An arginine on a loop is the landmark of this site on the cupin type-2 domain-containing protein from Carbonactinospora thermoautotrophica. Beside it lie strands of mixed polar and hydrophobic residues, which a 90-residue minibinder is modelled to cover.

Target: MRDDPIVNLTDLVTAAPAERAVLWRLTGSPQLLANLVRLPAGDTVGEHRESSLDVLLLVVDGGGTATVDGHRHELTAGTLLLLPRGASRALHAGPTGLAYLTVHGHRAGGLQVGRPPADTPADPPRPPDR

Starting binder: DKPGRAVQTFKYNEKTGKYKLEDIQIIGGKNFPYSLSPDDATVEELTKDYVILKDKKGNKYKFRVLEIEKDEKSNAYSVESEAYDKKYLQ

Predicted starting complex, target first:
Amino acid sequence: MRDDPIVNLTDLVTAAPAERAVLWRLTGSPQLLANLVRLPAGDTVGEHRESSLDVLLLVVDGGGTATVDGHRHELTAGTLLLLPRGASRALHAGPTGLAYLTVHGHRAGGLQVGRPPADTPADPPRPPDR
Amino acid sequence: DKPGRAVQTFKYNEKTGKYKLEDIQIIGGKNFPYSLSPDDATVEELTKDYVILKDKKGNKYKFRVLEIEKDEKSNAYSVESEAYDKKYLQ
């Protein structure tokens, strides 16, 4: 966990290599999941549904459209959109791409707030280190 | 077209010895297997090189791992991945 959780999302978008899709992830929060994502120009997240969790989506840079339950919303930097649980959603990046932050909670039945396991989990397959 | 990409989050259950899929954040590309939902999908296999997830109907989908990160405080693994082409999604 970082000692200083302060980031500037615009700076992260500006500094990130062009090929990176996940620009930043929130770590160290047992309650929240957050990802800063960049879609290249014209790219899409196809129509899908999240049944359990509301998701906040904040547009940081670029633009495009979000379709939520058949309703089209134009996206520009600074747009904040609630994606309610159960709603259908799709995203389309505009000609300059779309960078956005998503924020939502953890699923019910997973690790609860403030109670990480006391024991280290069994060793999973190692991440690539070279 | 680019393969579908996602960040999957997994938590390890020491009592069962198994990983549970906590979240799928779809992050673009084509041909993502949208039948996968964190509410009902299961983890068939998680390795440093690939992930196999199973939807509620039993269909298996393979993803190539691009990056894995452990979040010690939440005791979770975040996996950036991309779907194999359609031939491997069956």

Every structure and outcome here is a computer prediction, unconfirmed by experiment. That arginine is target R107, initially salt-bridged to binder D23 and D39. Edits always apply to the binder, and each variant is built on and compared with the parent sequence, the best design so far.

## Variant 1

Problem: What does K30→E/E69→Q/E80→S do to affinity?

Solution: It reduces predicted affinity. Binder E30 gains a hydrogen bond to target T44, but Q69 trades a salt bridge with target R25 for a hydrogen bond, and S80 loses the bridge to target R20. Removing charge opposite these arginines probably outweighs the gain.

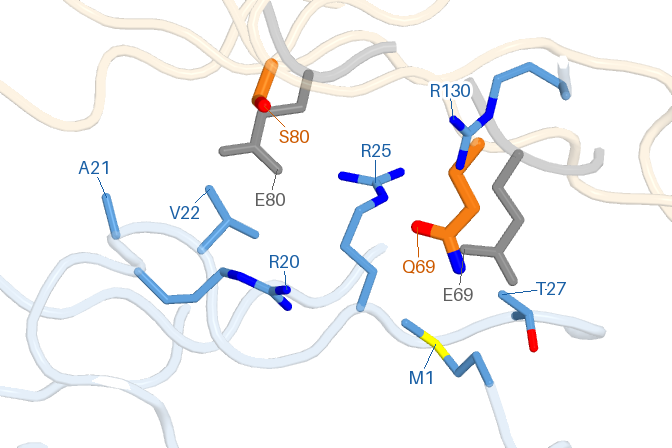
E69→Q/E80→S near target R20, V22 and R25, with old side chains gray, new ones orange and target residues blue. Dashes in these pictures mark polar contacts in a single prediction; the text goes by what most predictions agree on, which may be fewer bonds.

## Variant 2

Problem: Does G28→P/G29→A/E80→L damage the interface?

Solution: Yes, predicted binding suffers badly, leaving no reliable pose. In the parent, binder G29 bonds through its backbone to target D43, and E80 pairs with target R20. Leucine cannot make that pair, and replacing flexible glycines may strain the backbone.

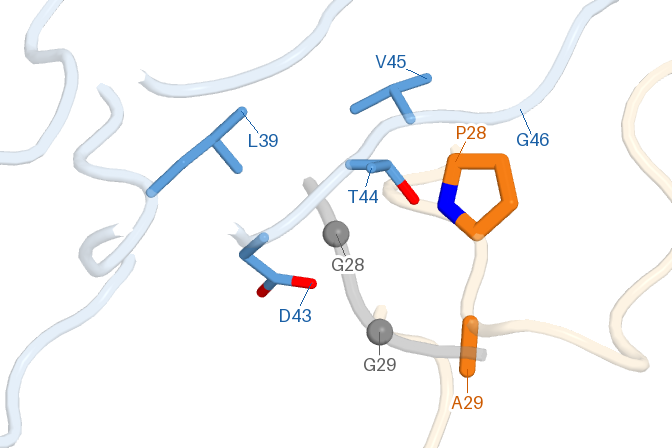
G28→P/G29→A laid onto the parent's pose, near target L39, D43 and T44.

## Variant 3

Problem: If I introduce E14→P/Q25→E/L46→F, does binding go down?

Solution: No, predicted binding goes up, and these edits join the parent sequence. Like glutamine, binder E25 lies against target N35 and T102 and hydrogen-bonds to T102. P14 and F46 shed faint contacts, while binder I27 gains packing against target V22. These small changes leave the gain largely unexplained.

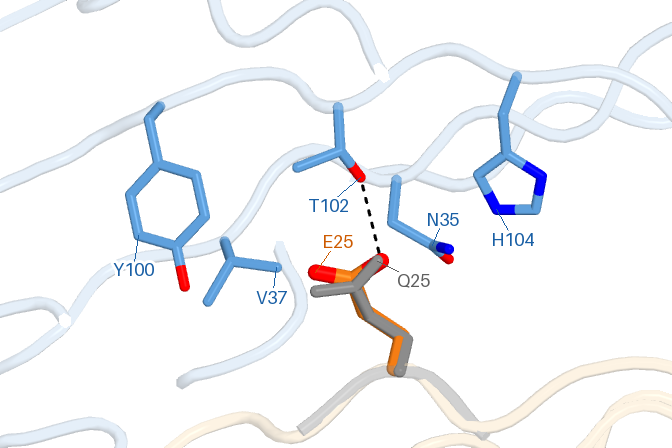
Q25→E beside target N35, V37 and T102.

## Variant 4

Problem: Would R5→L/D49→L/Y50→L bind less well than the parent sequence?

Solution: Yes, far less well in the prediction, which finds no dependable pose. Binder R5 only grazes target A21 in the parent, and the other two make no lasting contact, so the interface offers little explanation.

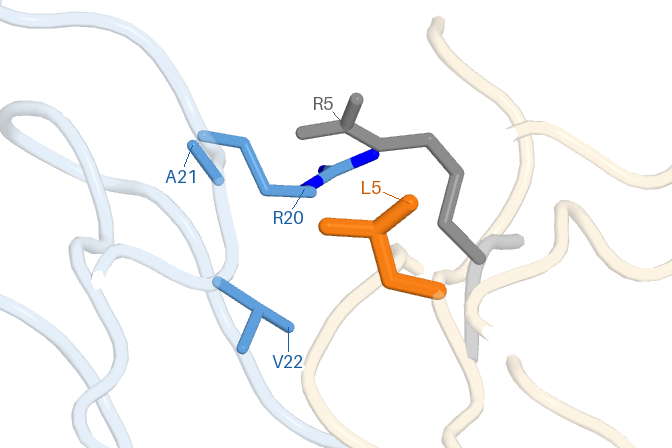
R5→L near target R20, A21 and V22.

## Variant 5

Problem: Does E22→L/E67→W weaken the interaction?

Solution: Yes, the modelled interaction weakens. Binder L22 keeps its backbone bond to target R107, but its nonpolar side chain cannot hydrogen-bond to that residue's backbone as glutamate did. W67 gains packing against target V22, yet the pose shifts and binder E69 loses its salt bridge to target R25.

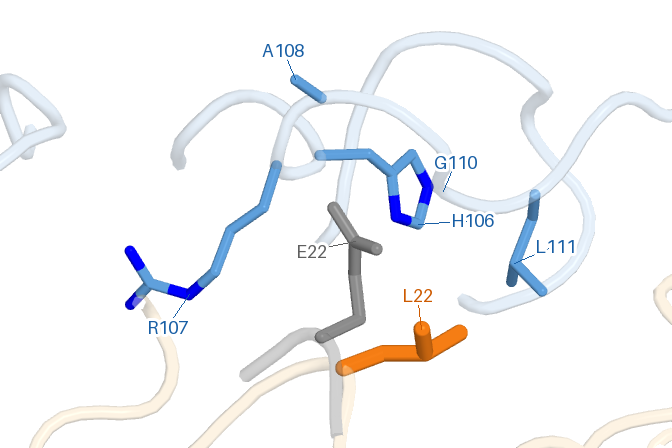
E22→L beside target H106 and R107.

## Variant 6

Problem: Does E25→Y/Y34→R/Y77→N do anything to binding?

Solution: Yes, it sharply weakens predicted binding, and no convincing pose remains. Tyrosine may be too bulky for binder E25's place against target N35 and T102. Binder Y34 also gives up the ring that rested on target G46 and H48, whereas Y77 was only lightly engaged.

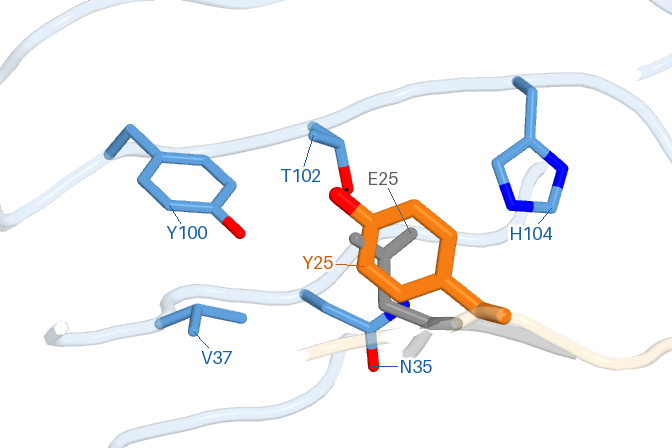
E25→Y among target N35, V37 and T102.

## Variant 7

Problem: How does D23→E/Y34→F/N75→S affect affinity?

Solution: It lowers computed affinity. The longer binder E23 gains a hydrogen bond to target N35 but loses the R107 salt bridge. F34 still packs, but lacks the hydroxyl that bonded to the target's G46 backbone. S75 merely brushes target P124. Either lost bond could matter.

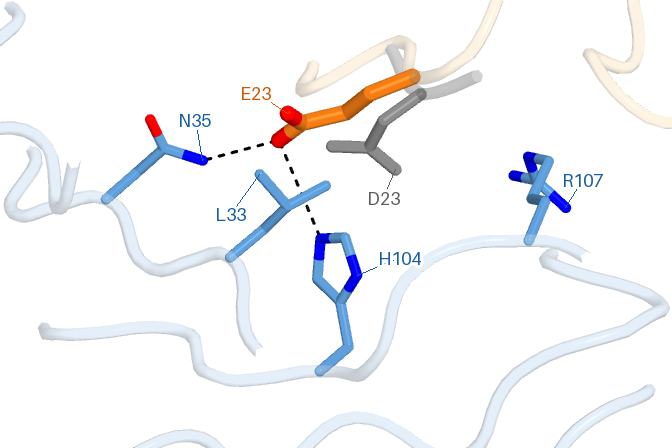
D23→E among target L33, N35, H104 and R107.

## Variant 8

Problem: Is E25→K/D39→G harmful to the interface?

Solution: Yes, predicted binding suffers greatly, with no trustworthy pose. Lysine reverses the binder's charge beside target T102, while glycine removes the carboxylate that held target S52 and R107. Both edits make the binder less negative facing an arginine-rich site.

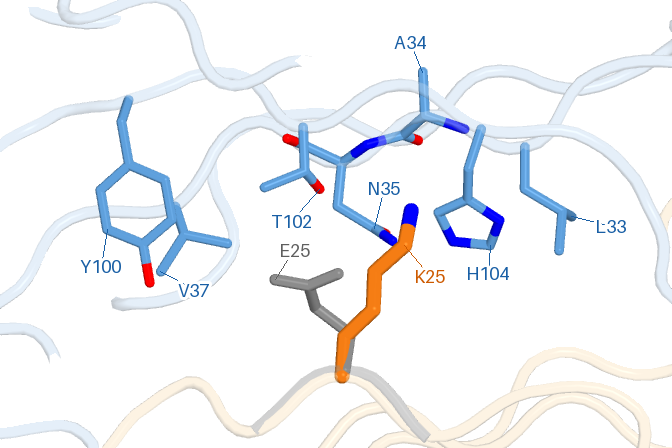
E25→K laid onto the parent's pose, near target N35, T102 and H104.

## Variant 9

Problem: If I make D39→H/D49→L, does binding drop?

Solution: Yes, predicted binding drops steeply. Binder H39 makes new contacts with target E50, L53 and H104, but the pose shifts and both binder positions 23 and 39 lose their salt bridges to target R107. L49 stays clear of the target. Extra packing apparently cannot replace the charge pairing.

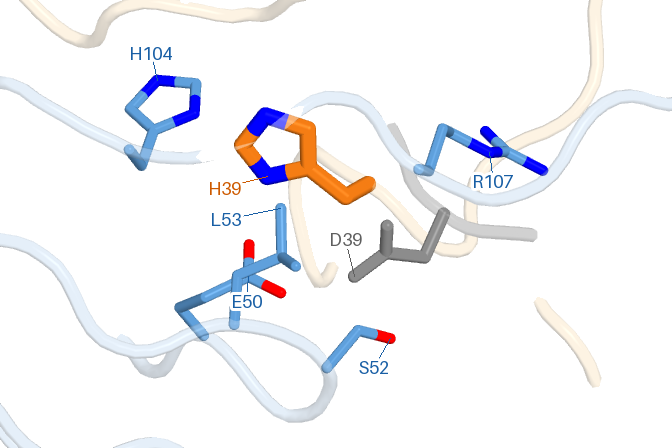
D39→H near target E50, S52 and R107, with the old binder laid onto the new pose.

## Variant 10

Problem: Would D23→E/F46→L/D71→G be a weaker binder than its parent?

Solution: Yes, it is expected to bind less well. Binder E23 again exchanges target R107 for N35, suggesting that aspartate's shorter reach suits the salt bridge. L46 gains packing on target P124, but G71 loses aspartate's contact with target T27 and hydrogen bond to the G28 backbone.

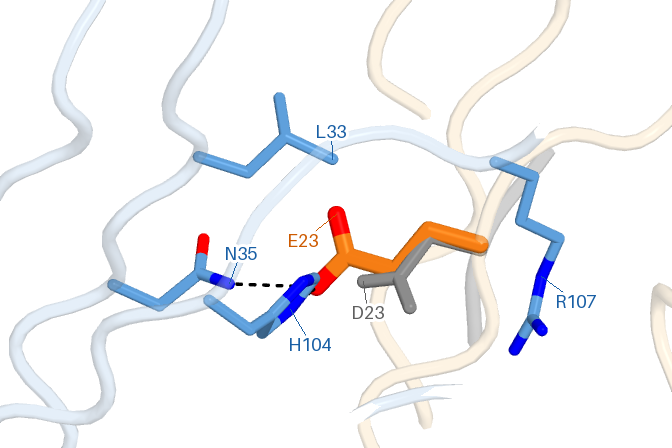
D23→E with target N35, H104 and R107.

## Variant 11

Problem: Does R5→Y/G28→S/Y77→L loosen the interaction?

Solution: Yes, it loosens in the model. Binder Y5 settles against target A21 and S28 hydrogen-bonds to target D43, though binder G29 loses its own bond to D43. L77 loses tyrosine's light touch on target T120 and P121. These exchanges give no clear cause.

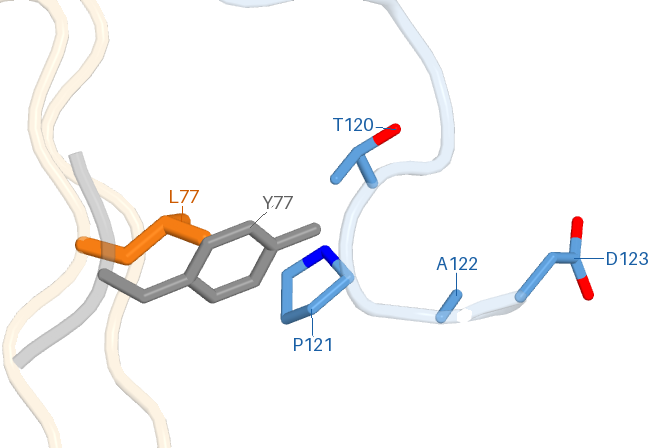
Y77→L near target T120 and P121.

## Variant 12

Problem: Does E25→H/K73→E change binding at all?

Solution: Yes, it weakens predicted binding. Binder H25 hydrogen-bonds to target N35 instead of T102, and E73 forfeits lysine's salt bridge to target D3. The pose shifts, parting binder D23 from target R107, so the cost may extend beyond the edited positions.

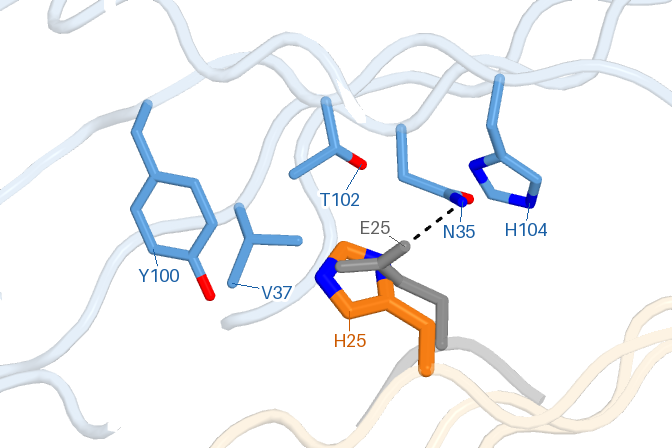
E25→H beside target N35, V37 and T102.

## Variant 13

Problem: What happens to affinity with Y12→A/D39→G?

Solution: Predicted affinity falls sharply. Binder Y12 only skimmed target D119, so the likelier cause is G39, which has no side chain to hold target S52 and R107. The pose shifts, and binder E22 loses its backbone bond to R107 too.

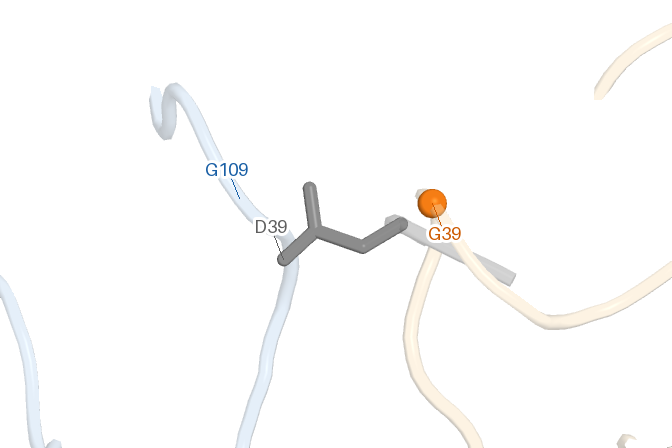
D39→G near target G109, with the old binder laid onto the new pose.

## Variant 14

Problem: Does E22→N/I26→M hurt the interface?

Solution: No, it benefits predicted binding, and both edits enter the parent sequence. Binder N22 keeps glutamate's hydrogen bonding with target R107 and adds a bond to H106, plausibly because an amide can both donate and accept. M26 stays on target H48 but leaves V45, which binder Y34 picks up as the pose shifts. Either edit could be responsible.

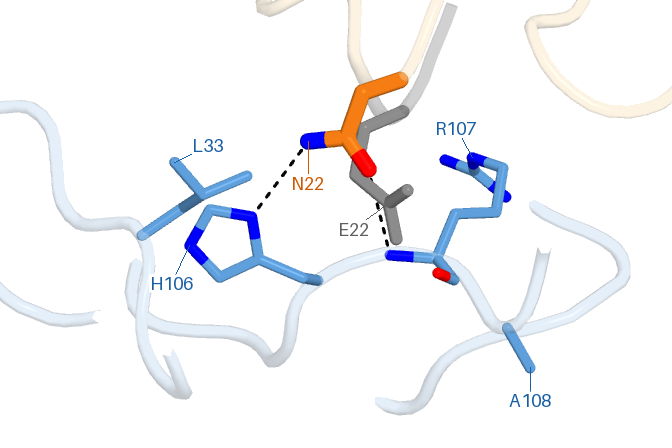
E22→N beside target H106 and R107.

## Variant 15

Problem: If I introduce D39→H/E80→D, does binding fall?

Solution: Yes, computed binding falls a long way. Binder H39 rests against target S52 and R107 without aspartate's hydrogen bond or salt bridge. In the shifted pose, D80 loses glutamate's contacts with target R20, V22 and R25, perhaps because it is too short.

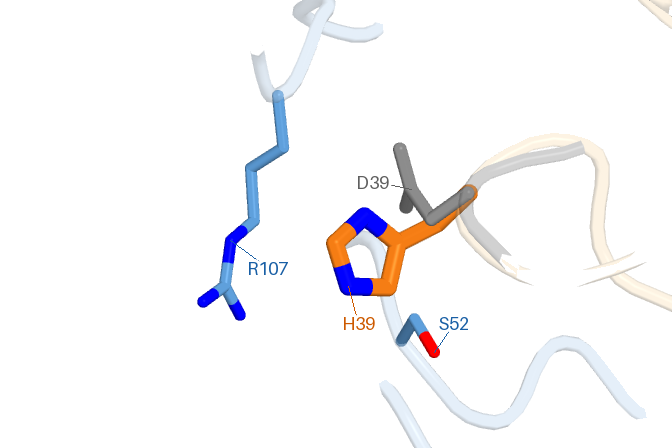
D39→H near target S52 and R107, with the old binder laid onto the new pose.

## Variant 16

Problem: Would N13→F/N22→G bind less well than the parent sequence?

Solution: Yes, it is predicted to bind far less well, in a different pose. Binder position 13 has no stable target contact either way. G22 loses the hydrogen bonds to target H106 and R107, suggesting that asparagine helps hold the binder in place.

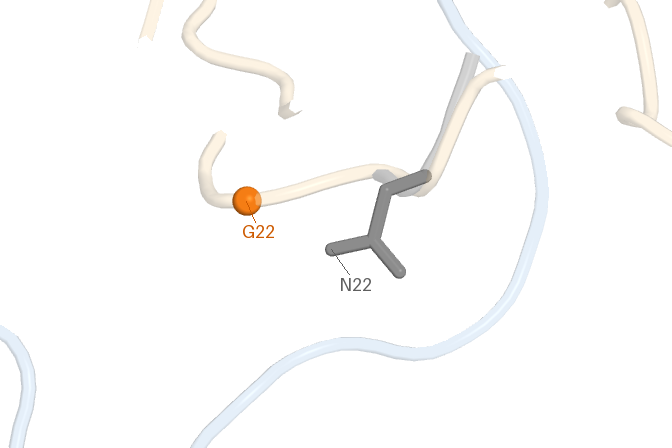
N22→G, with the old binder laid onto the new pose and no target residue close enough to draw.

## Variant 17

Problem: Does V7→W/Y12→V/Y19→L weaken the interaction?

Solution: Yes, the modelled interaction weakens greatly. Binder W7 packs against target V22 and R25 as valine did. But V12 and L19 lose the tyrosines' contacts with target P124 and P125, prolines that suit aromatic rings. The pose shifts, and binder K11 and N22 lose their bonds to target H106.

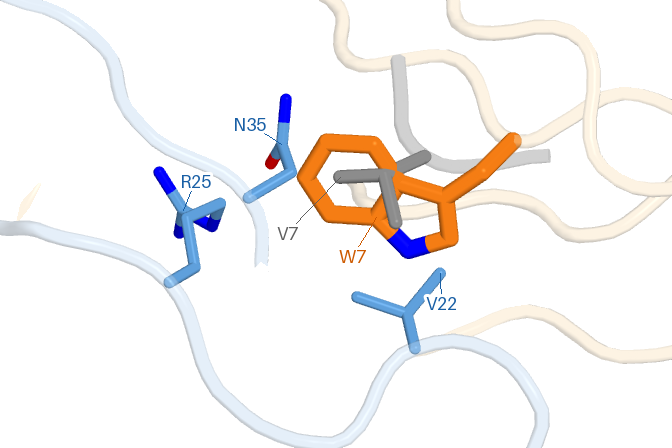
V7→W beside target V22, R25 and N35.

## What the target wants

The best design is variant 14, carrying E14→P/E22→N/Q25→E/I26→M/L46→F. It is predicted to bind far better than the start, with a confidently modelled interface.

Final binder: DKPGRAVQTFKYNPKTGKYKLNDIEMIGGKNFPYSLSPDDATVEEFTKDYVILKDKKGNKYKFRVLEIEKDEKSNAYSVESEAYDKKYLQ

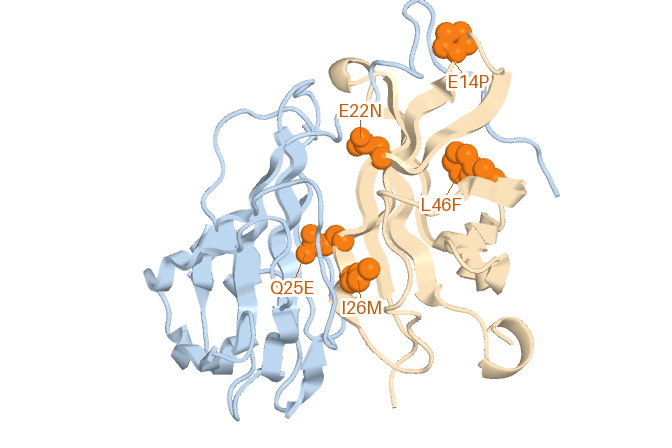
The final complex, with the target pale blue, the binder pale orange and side chains changed from the start as orange spheres.

Because edits always come in groups, each position's role is an inference. The predictions favor short acids at binder 23 and 39 to pair with target R107, and asparagine at binder 22 to hydrogen-bond with target H106 and R107. Facing target T102, binder 25 suits glutamate or glutamine, while variants with a ring or lysine there fare worse.

Elsewhere, they favor glutamates at binder 67, 69 and 80 facing target R20 and R25. Tyrosine suits binder 34, where it packs on target H48 and bonds to the G46 backbone, and binder 12, 19 and 77, along the target's proline-rich tail. Binder V7, M26 and I27 supply hydrophobic packing.

The changes to avoid are removing or resizing the acids that pair with arginines, putting a nonpolar residue at binder 22, and replacing binder glycines 28 and 29. New contacts repeatedly fail to improve predicted binding when a salt bridge to target R107 is lost.